The target was the TfoX C-terminal domain-containing protein from Catenulispora.

Target sequence: MSSTETVTLIQNAVNIGPVLTQRLRDVGVTTLDEVRERGAIEVWQLIAHTAEGNECAHMLLALEGALRGQRWTSIPRSERDALLVEVGLKDASELRAPKKR

Starting nanobody, numbered sequentially: AVQLQASGGGFVQPGGSLRLSCAASGFTFSKYVMGWFRQAPGKEREFVSAITGRAGLAYYADSVKGRFTISRDNSKNTVYLQMNSLRAEDTATYYCAASNLFTVSNLGRYDYWGQGTQVTVSS

Predicted starting complex, target first:
């Protein structure tokens, strides 16, 4: 059988490098399905304290992109911004005049 | 089991108003993006509006901006769609949907769907 039915280990997911893998393992998250069950925001909240500034925001976007099966930069800009507002990393007033892309 | 129950549809004259409700159960409502989609006979289901769970950010299709208002009441696990200035082209079955993935208009990213409620705007 040529299909490789595997549990998607978190280190094999899109956007997830060695550092983020270890941070997730430290809180008991080892598979992509575990991230999907809780949602990106809830999993991110478990590890948000491990990073500051832009790195903290990038971890959240990386988790959401992993759930979508795509690079986080491919998430529409409006949805990336909305996600950051949702967790308080960006002010909602900043959504009124998005840059053109 | 997740359930989404849309209601509030009906028959209305052009220029009239209706308020749709969608009661949700079986998931943590405040964490989910809630959306409204609609489908007229012979057409594809299309995005109408969405509202995020924590920040309550509202999004609208261009065709309904200024006429429709989405809101949510997390204490009642219910999302609403206030539809004003209704037109014949708004005639459709309206569906509520919920997503644990952070999305707005991509219906393929919504995990759960209600059965729909009919809105008919007579010409």
């Amino acid at each position: 059988m040529s299909s490789t039915e595997t549990v998607t280990l978190i280190q094999n997911a899109v956007n997830i490098g060695p550092v983020l893998t270890q941070r997730l393992r430290d809180v008991g998250v080892t598979t992509l399905d575990e991230v999907r069950e809780r949602g990106a925001i809830e999993v991110w909240q478990l590890i948000a304290h491990t990073a500051e500034g832009n790195e903290c925001a990038h971890m959240l976007l990386a988790l959401e992109g992993a759930l979508r099966g795509q690079r986080w930069t491919s998430i529409p800009r409006s949805e990336r911004d909305a996600l950051l507002v949702e967790v308080g990393l960006k002010d909602a007033s900043e959504l009124r005049a998005p840059k053109k892309r | 089991a997740v359930q989404l129950q849309a209601s509030g549809g009906g028959f209305v004259q052009p220029g009239g108003s209706l308020r749709l409700s969608c009661a949700a159960s079986g998931f943590t409502f405040s964490k989910y993006v809630m959306g409204w989609f609609r489908q007229a006979p012979g057409k594809e289901r299309e995005f109408v509006s969405a509202i995020t769970g924590r920040a309550g950010l509202a999004y609208y299709a261009d065709s309904v901006k200024g006429r429709f208002t989405i809101s949510r009441d997390n204490s009642k696990n219910t999302v609403y769609l206030q539809m004003n200035s209704l037109r014949a082209e708004d005639t459709a079955t309206y569906y509520c949907a919920a997503s644990n993935l952070f999305t707005v208009s991509n219906l393929g990213r919504y995990d759960y769907w209600g059965q729909g409620t009919q809105v008919t705007v007579s010409s």

All structures and binding effects described here were predicted by computation, not measured in a laboratory.

The first candidate carried A55Y in CDR2. The starting design, the initial template, had no reliable pose, so the alanine's contacts were unknown. The swap was predicted to diminish binding. The variant could not be placed either, leaving the result unexplained.

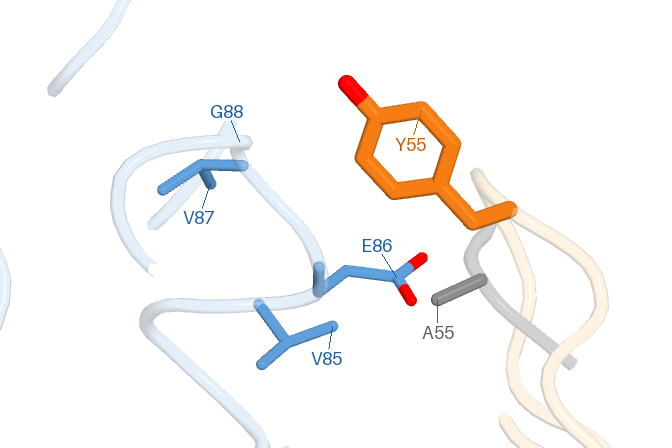
A55Y near target V85 and E86, with the old side chain gray, the new one orange and target residues blue. Dashes in these pictures mark polar contacts in a single prediction; some don't hold up in repeat predictions, and the text doesn't count them.

F102M replaced a CDR3 phenylalanine whose contacts were likewise unknown. This candidate far outperformed the template in silico and took its place. M102 lay against target A82, L83 and E86, while its backbone hydrogen-bonded to E64 and R68. Flexible methionine probably fitted between these helical residues more easily than a rigid ring.

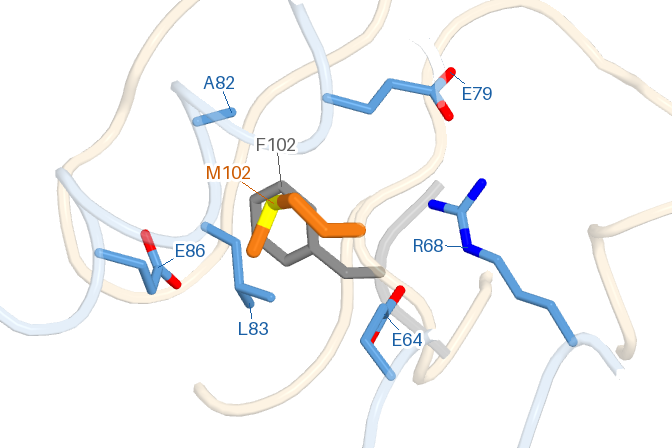
F102M among target E64, R68, A82, L83 and E86.

M102W put tryptophan in place of the methionine resting on target A82, L83 and E86. It was predicted to diminish binding sharply. W102 kept methionine's contacts and reached target I41, but binder R54 lost a salt bridge to target E42. The bulky ring may have shifted the neighboring loops.

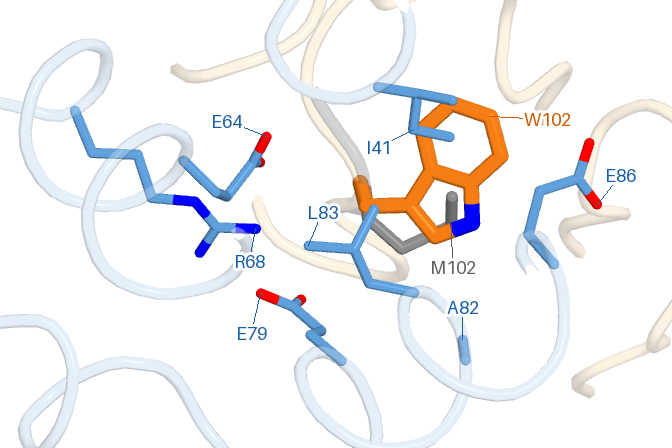
M102W with target I41, A82, L83 and E86.

T103H changed a CDR3 threonine that only grazed target R68 and E79. The candidate underperformed badly in silico. It had no dependable pose, suggesting that there was little room for a ring here.

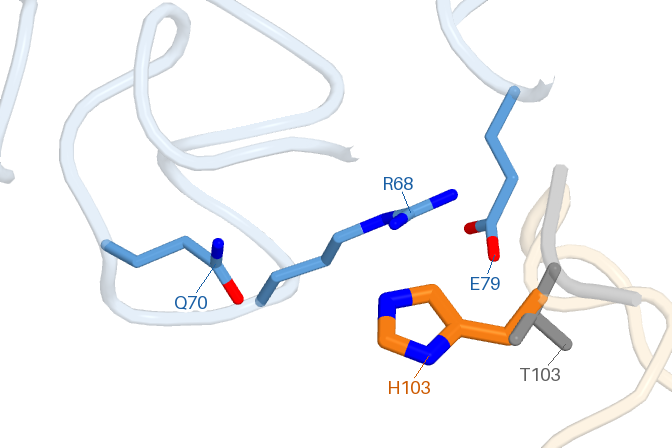
T103H beside target R68, Q70 and E79.

M102G removed the side chain that met target A82, L83 and E86. The swap was predicted to diminish binding greatly, and the pose became uncertain. Glycine offers no side-chain packing and probably also loosened the backbone that had bonded to target E64 and R68.

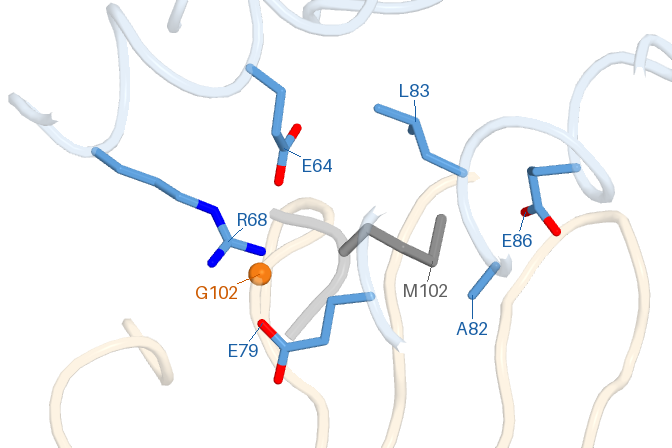
M102G laid onto the template's pose, with target E64, R68, A82 and L83.

In CDR2, Y59Q replaced a tyrosine in slight contact with target S78, A82 and L95. This candidate fell far short of the template in silico and could not be placed reliably. Such light contacts did not explain the loss, though the ring may have supported the binder's own loops.

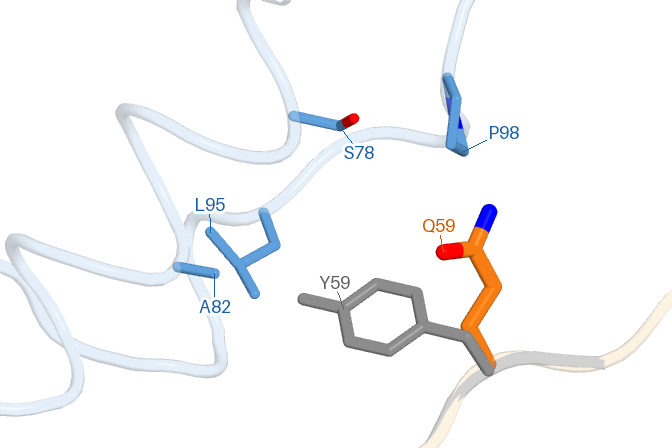
Y59Q overlaid on the template's pose, near target S78, A82 and L95.

N100R altered a CDR3 asparagine that hydrogen-bonded to the backbone of target R36. It was predicted to boost binding and was carried forward. R100 only brushed target R36 through G39, and binder T52 and G53 lost their hydrogen bonds to target E86. These contacts did not account for the gain, but attraction to acidic target E37 and E42 may have contributed.

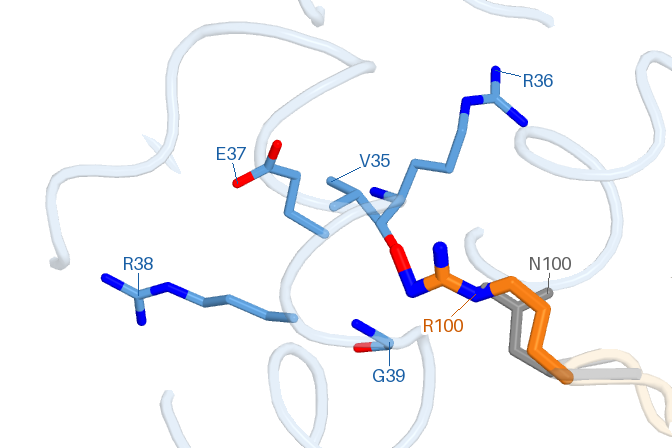
N100R alongside target R36, E37, R38 and G39.

R109L replaced a CDR3 arginine that hydrogen-bonded to target Q70 and lay against the like-charged R68. The candidate outperformed the template in silico and succeeded it. L109 still rested on target R68, binder L101 lost contact with that residue, and binder T103 gained a hydrogen bond to target E79. Leucine probably relieved the repulsion while preserving the packing.

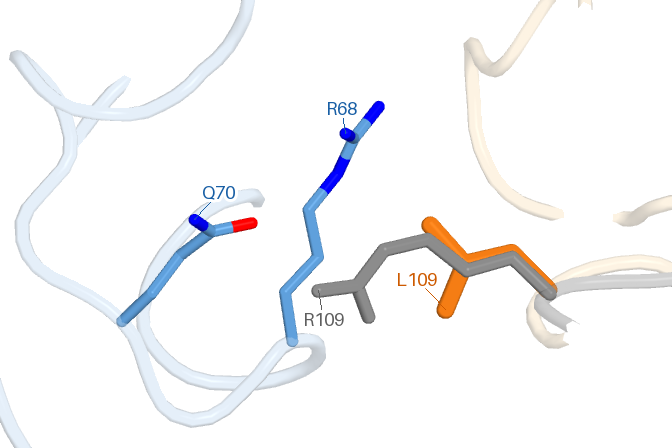
R109L next to target R68 and Q70.

L101F enlarged the CDR3 leucine seated on target E64 and L67. The swap was predicted to diminish binding. F101 also reached target R68, but binder R100 lost bonds it had in the current template: a hydrogen bond to the target's R38 backbone and a salt bridge to E42. The ring apparently gained contact at its neighbor's expense.

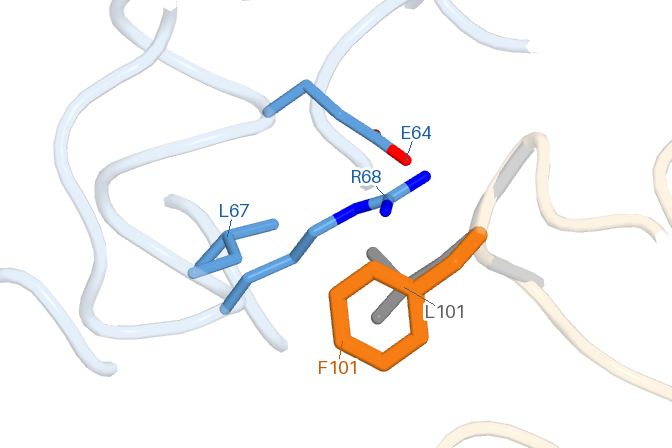
L101F with target E64, L67 and R68.

L57T shortened a CDR2 leucine that covered target A82, V85 and L95. The candidate underperformed in silico. T57 merely skimmed V85 and L95, and binder V104 lost its packing against target E79. Binder T52 and G53 regained hydrogen bonds to target E86, and binder R54 met target I41, but the lost nonpolar contact seemed to matter more.

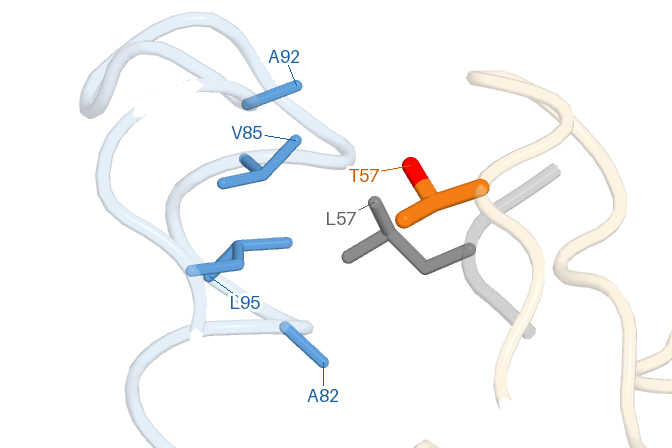
L57T facing target A82, V85 and L95.

T52V removed the hydroxyl from a CDR2 threonine at the fringe of target A82 and E86. It was predicted to diminish binding. V52 grazed only A82. Binder R54 gained a salt bridge and a hydrogen bond to target E86, while binder K31, A55 and L57 lost contacts with target E42, E86 and V85, respectively. The hydroxyl may have helped position the loop.

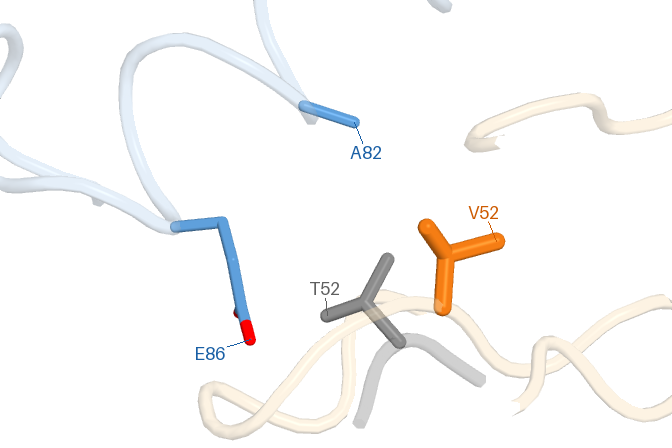
T52V near target A82 and E86.

A55N changed the CDR2 alanine whose backbone hydrogen-bonded to target E86. The candidate underperformed by a wide margin in silico. N55 bonded to E86 and to the target backbone at V85 and E86, so the contacts gave no clear reason. Together with A55Y, the result suggested that this position needed a small residue.

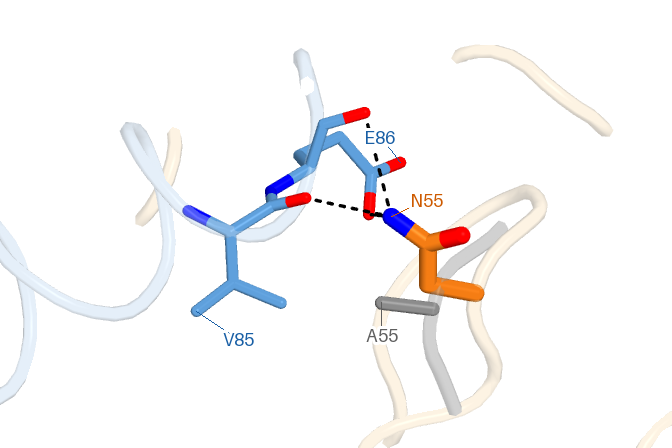
A55N beside target V85 and E86.

L57Y introduced a ring where leucine spanned target A82, V85 and L95. The swap was predicted to diminish binding severely. Y57 retained only L95, probably because tyrosine was too long and rigid to settle onto this nonpolar patch.

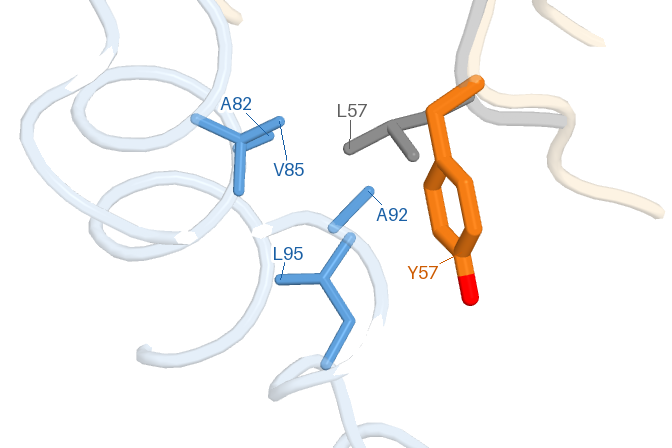
L57Y with target A82, V85, A92 and L95.

In CDR1, S30N replaced a serine that scarcely reached target E86. Predicted binding was essentially unchanged, and the template stayed. Asparagine was equally peripheral, which likely explained the tolerance.

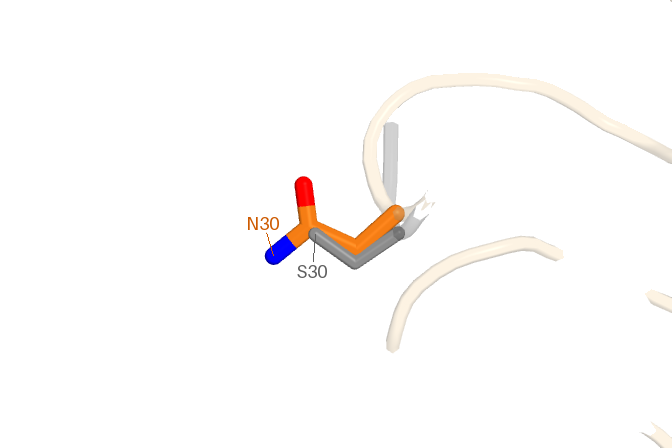
S30N, with no target residue close enough to draw.

R54F exchanged a CDR2 arginine that leaned on target E86 and bonded to it through the binder backbone. The candidate roughly matched the template in silico and was not adopted. F54 preserved both interactions, suggesting that the positive charge was dispensable in this template.

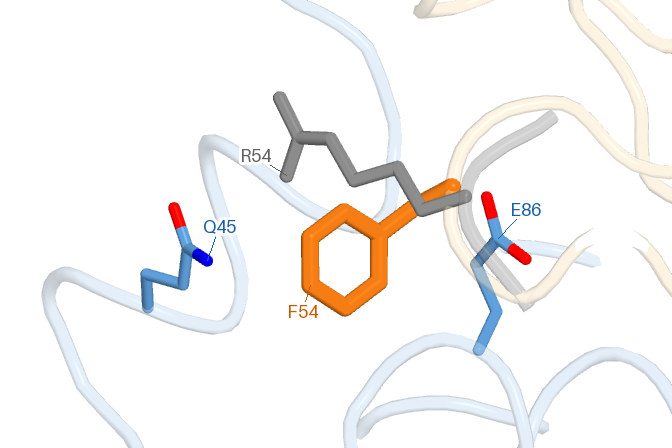
R54F near target Q45 and E86.

M102I put a branched side chain where methionine contacted target A82, L83 and E86. Predicted binding held about level, and methionine was retained. I102 kept that packing and the backbone bonds to target E64 and R68. Binder T52 and G53 gained hydrogen bonds to target E86, and binder R54 reached target I41, without a net benefit. A medium-sized aliphatic residue seemed sufficient.

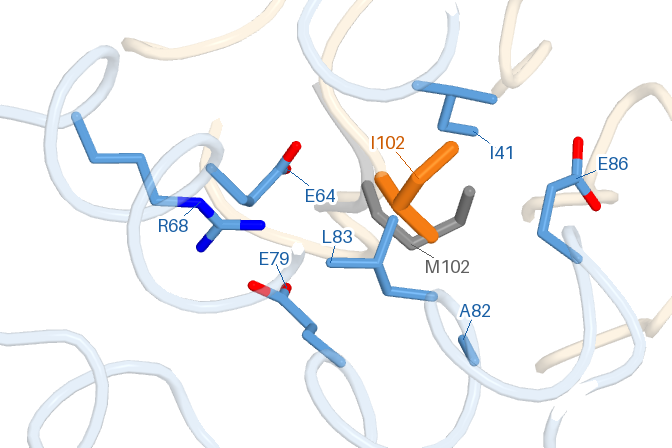
M102I among target I41, E64, R68, A82, L83 and E86.

The best design combined F102M, N100R and R109L. It far outperformed the start in silico and had a confidently modelled interface.

Final sequence: AVQLQASGGGFVQPGGSLRLSCAASGFTFSKYVMGWFRQAPGKEREFVSAITGRAGLAYYADSVKGRFTISRDNSKNTVYLQMNSLRAEDTATYYCAASRLMTVSNLGLYDYWGQGTQVTVSS

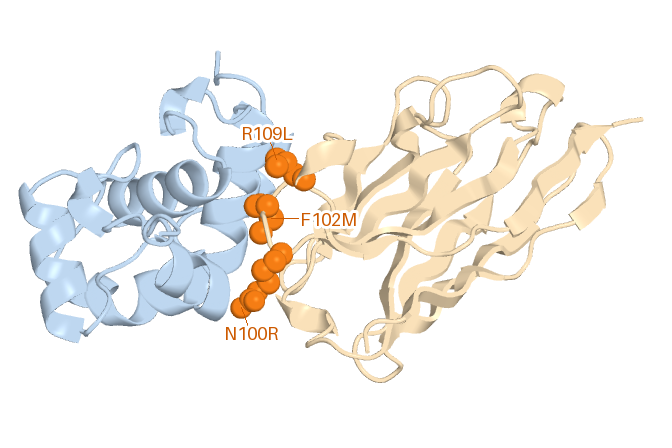
The final complex, with the target pale blue, the binder pale orange and side chains that differ from the start as orange spheres.

Overall, the predictions favored a binder anchored by CDR3, with methionine or isoleucine at 102 against target A82, L83 and E86, and the backbone there bonded to E64 and R68. They preferred arginine at binder 100, which joined K31 in pairing with target E42. Leucine suited binder 101, against target E64 and L67, and binder 109, against target R68. Binder T103 and V104 held target E79.

In CDR2, the models favored leucine at 57 on target A82, V85 and L95, with the backbone of binder 54 and 55 bonded to target E86. Binder T52 and Y59 were worth keeping despite their faint contacts, whereas 30 and 54 tolerated the swaps tried. The predictions argued against positive charge beside target R68, rings at binder 57 or 101 through 103, enlarging binder A55, and trimming the nonpolar side chains at 57 or 102.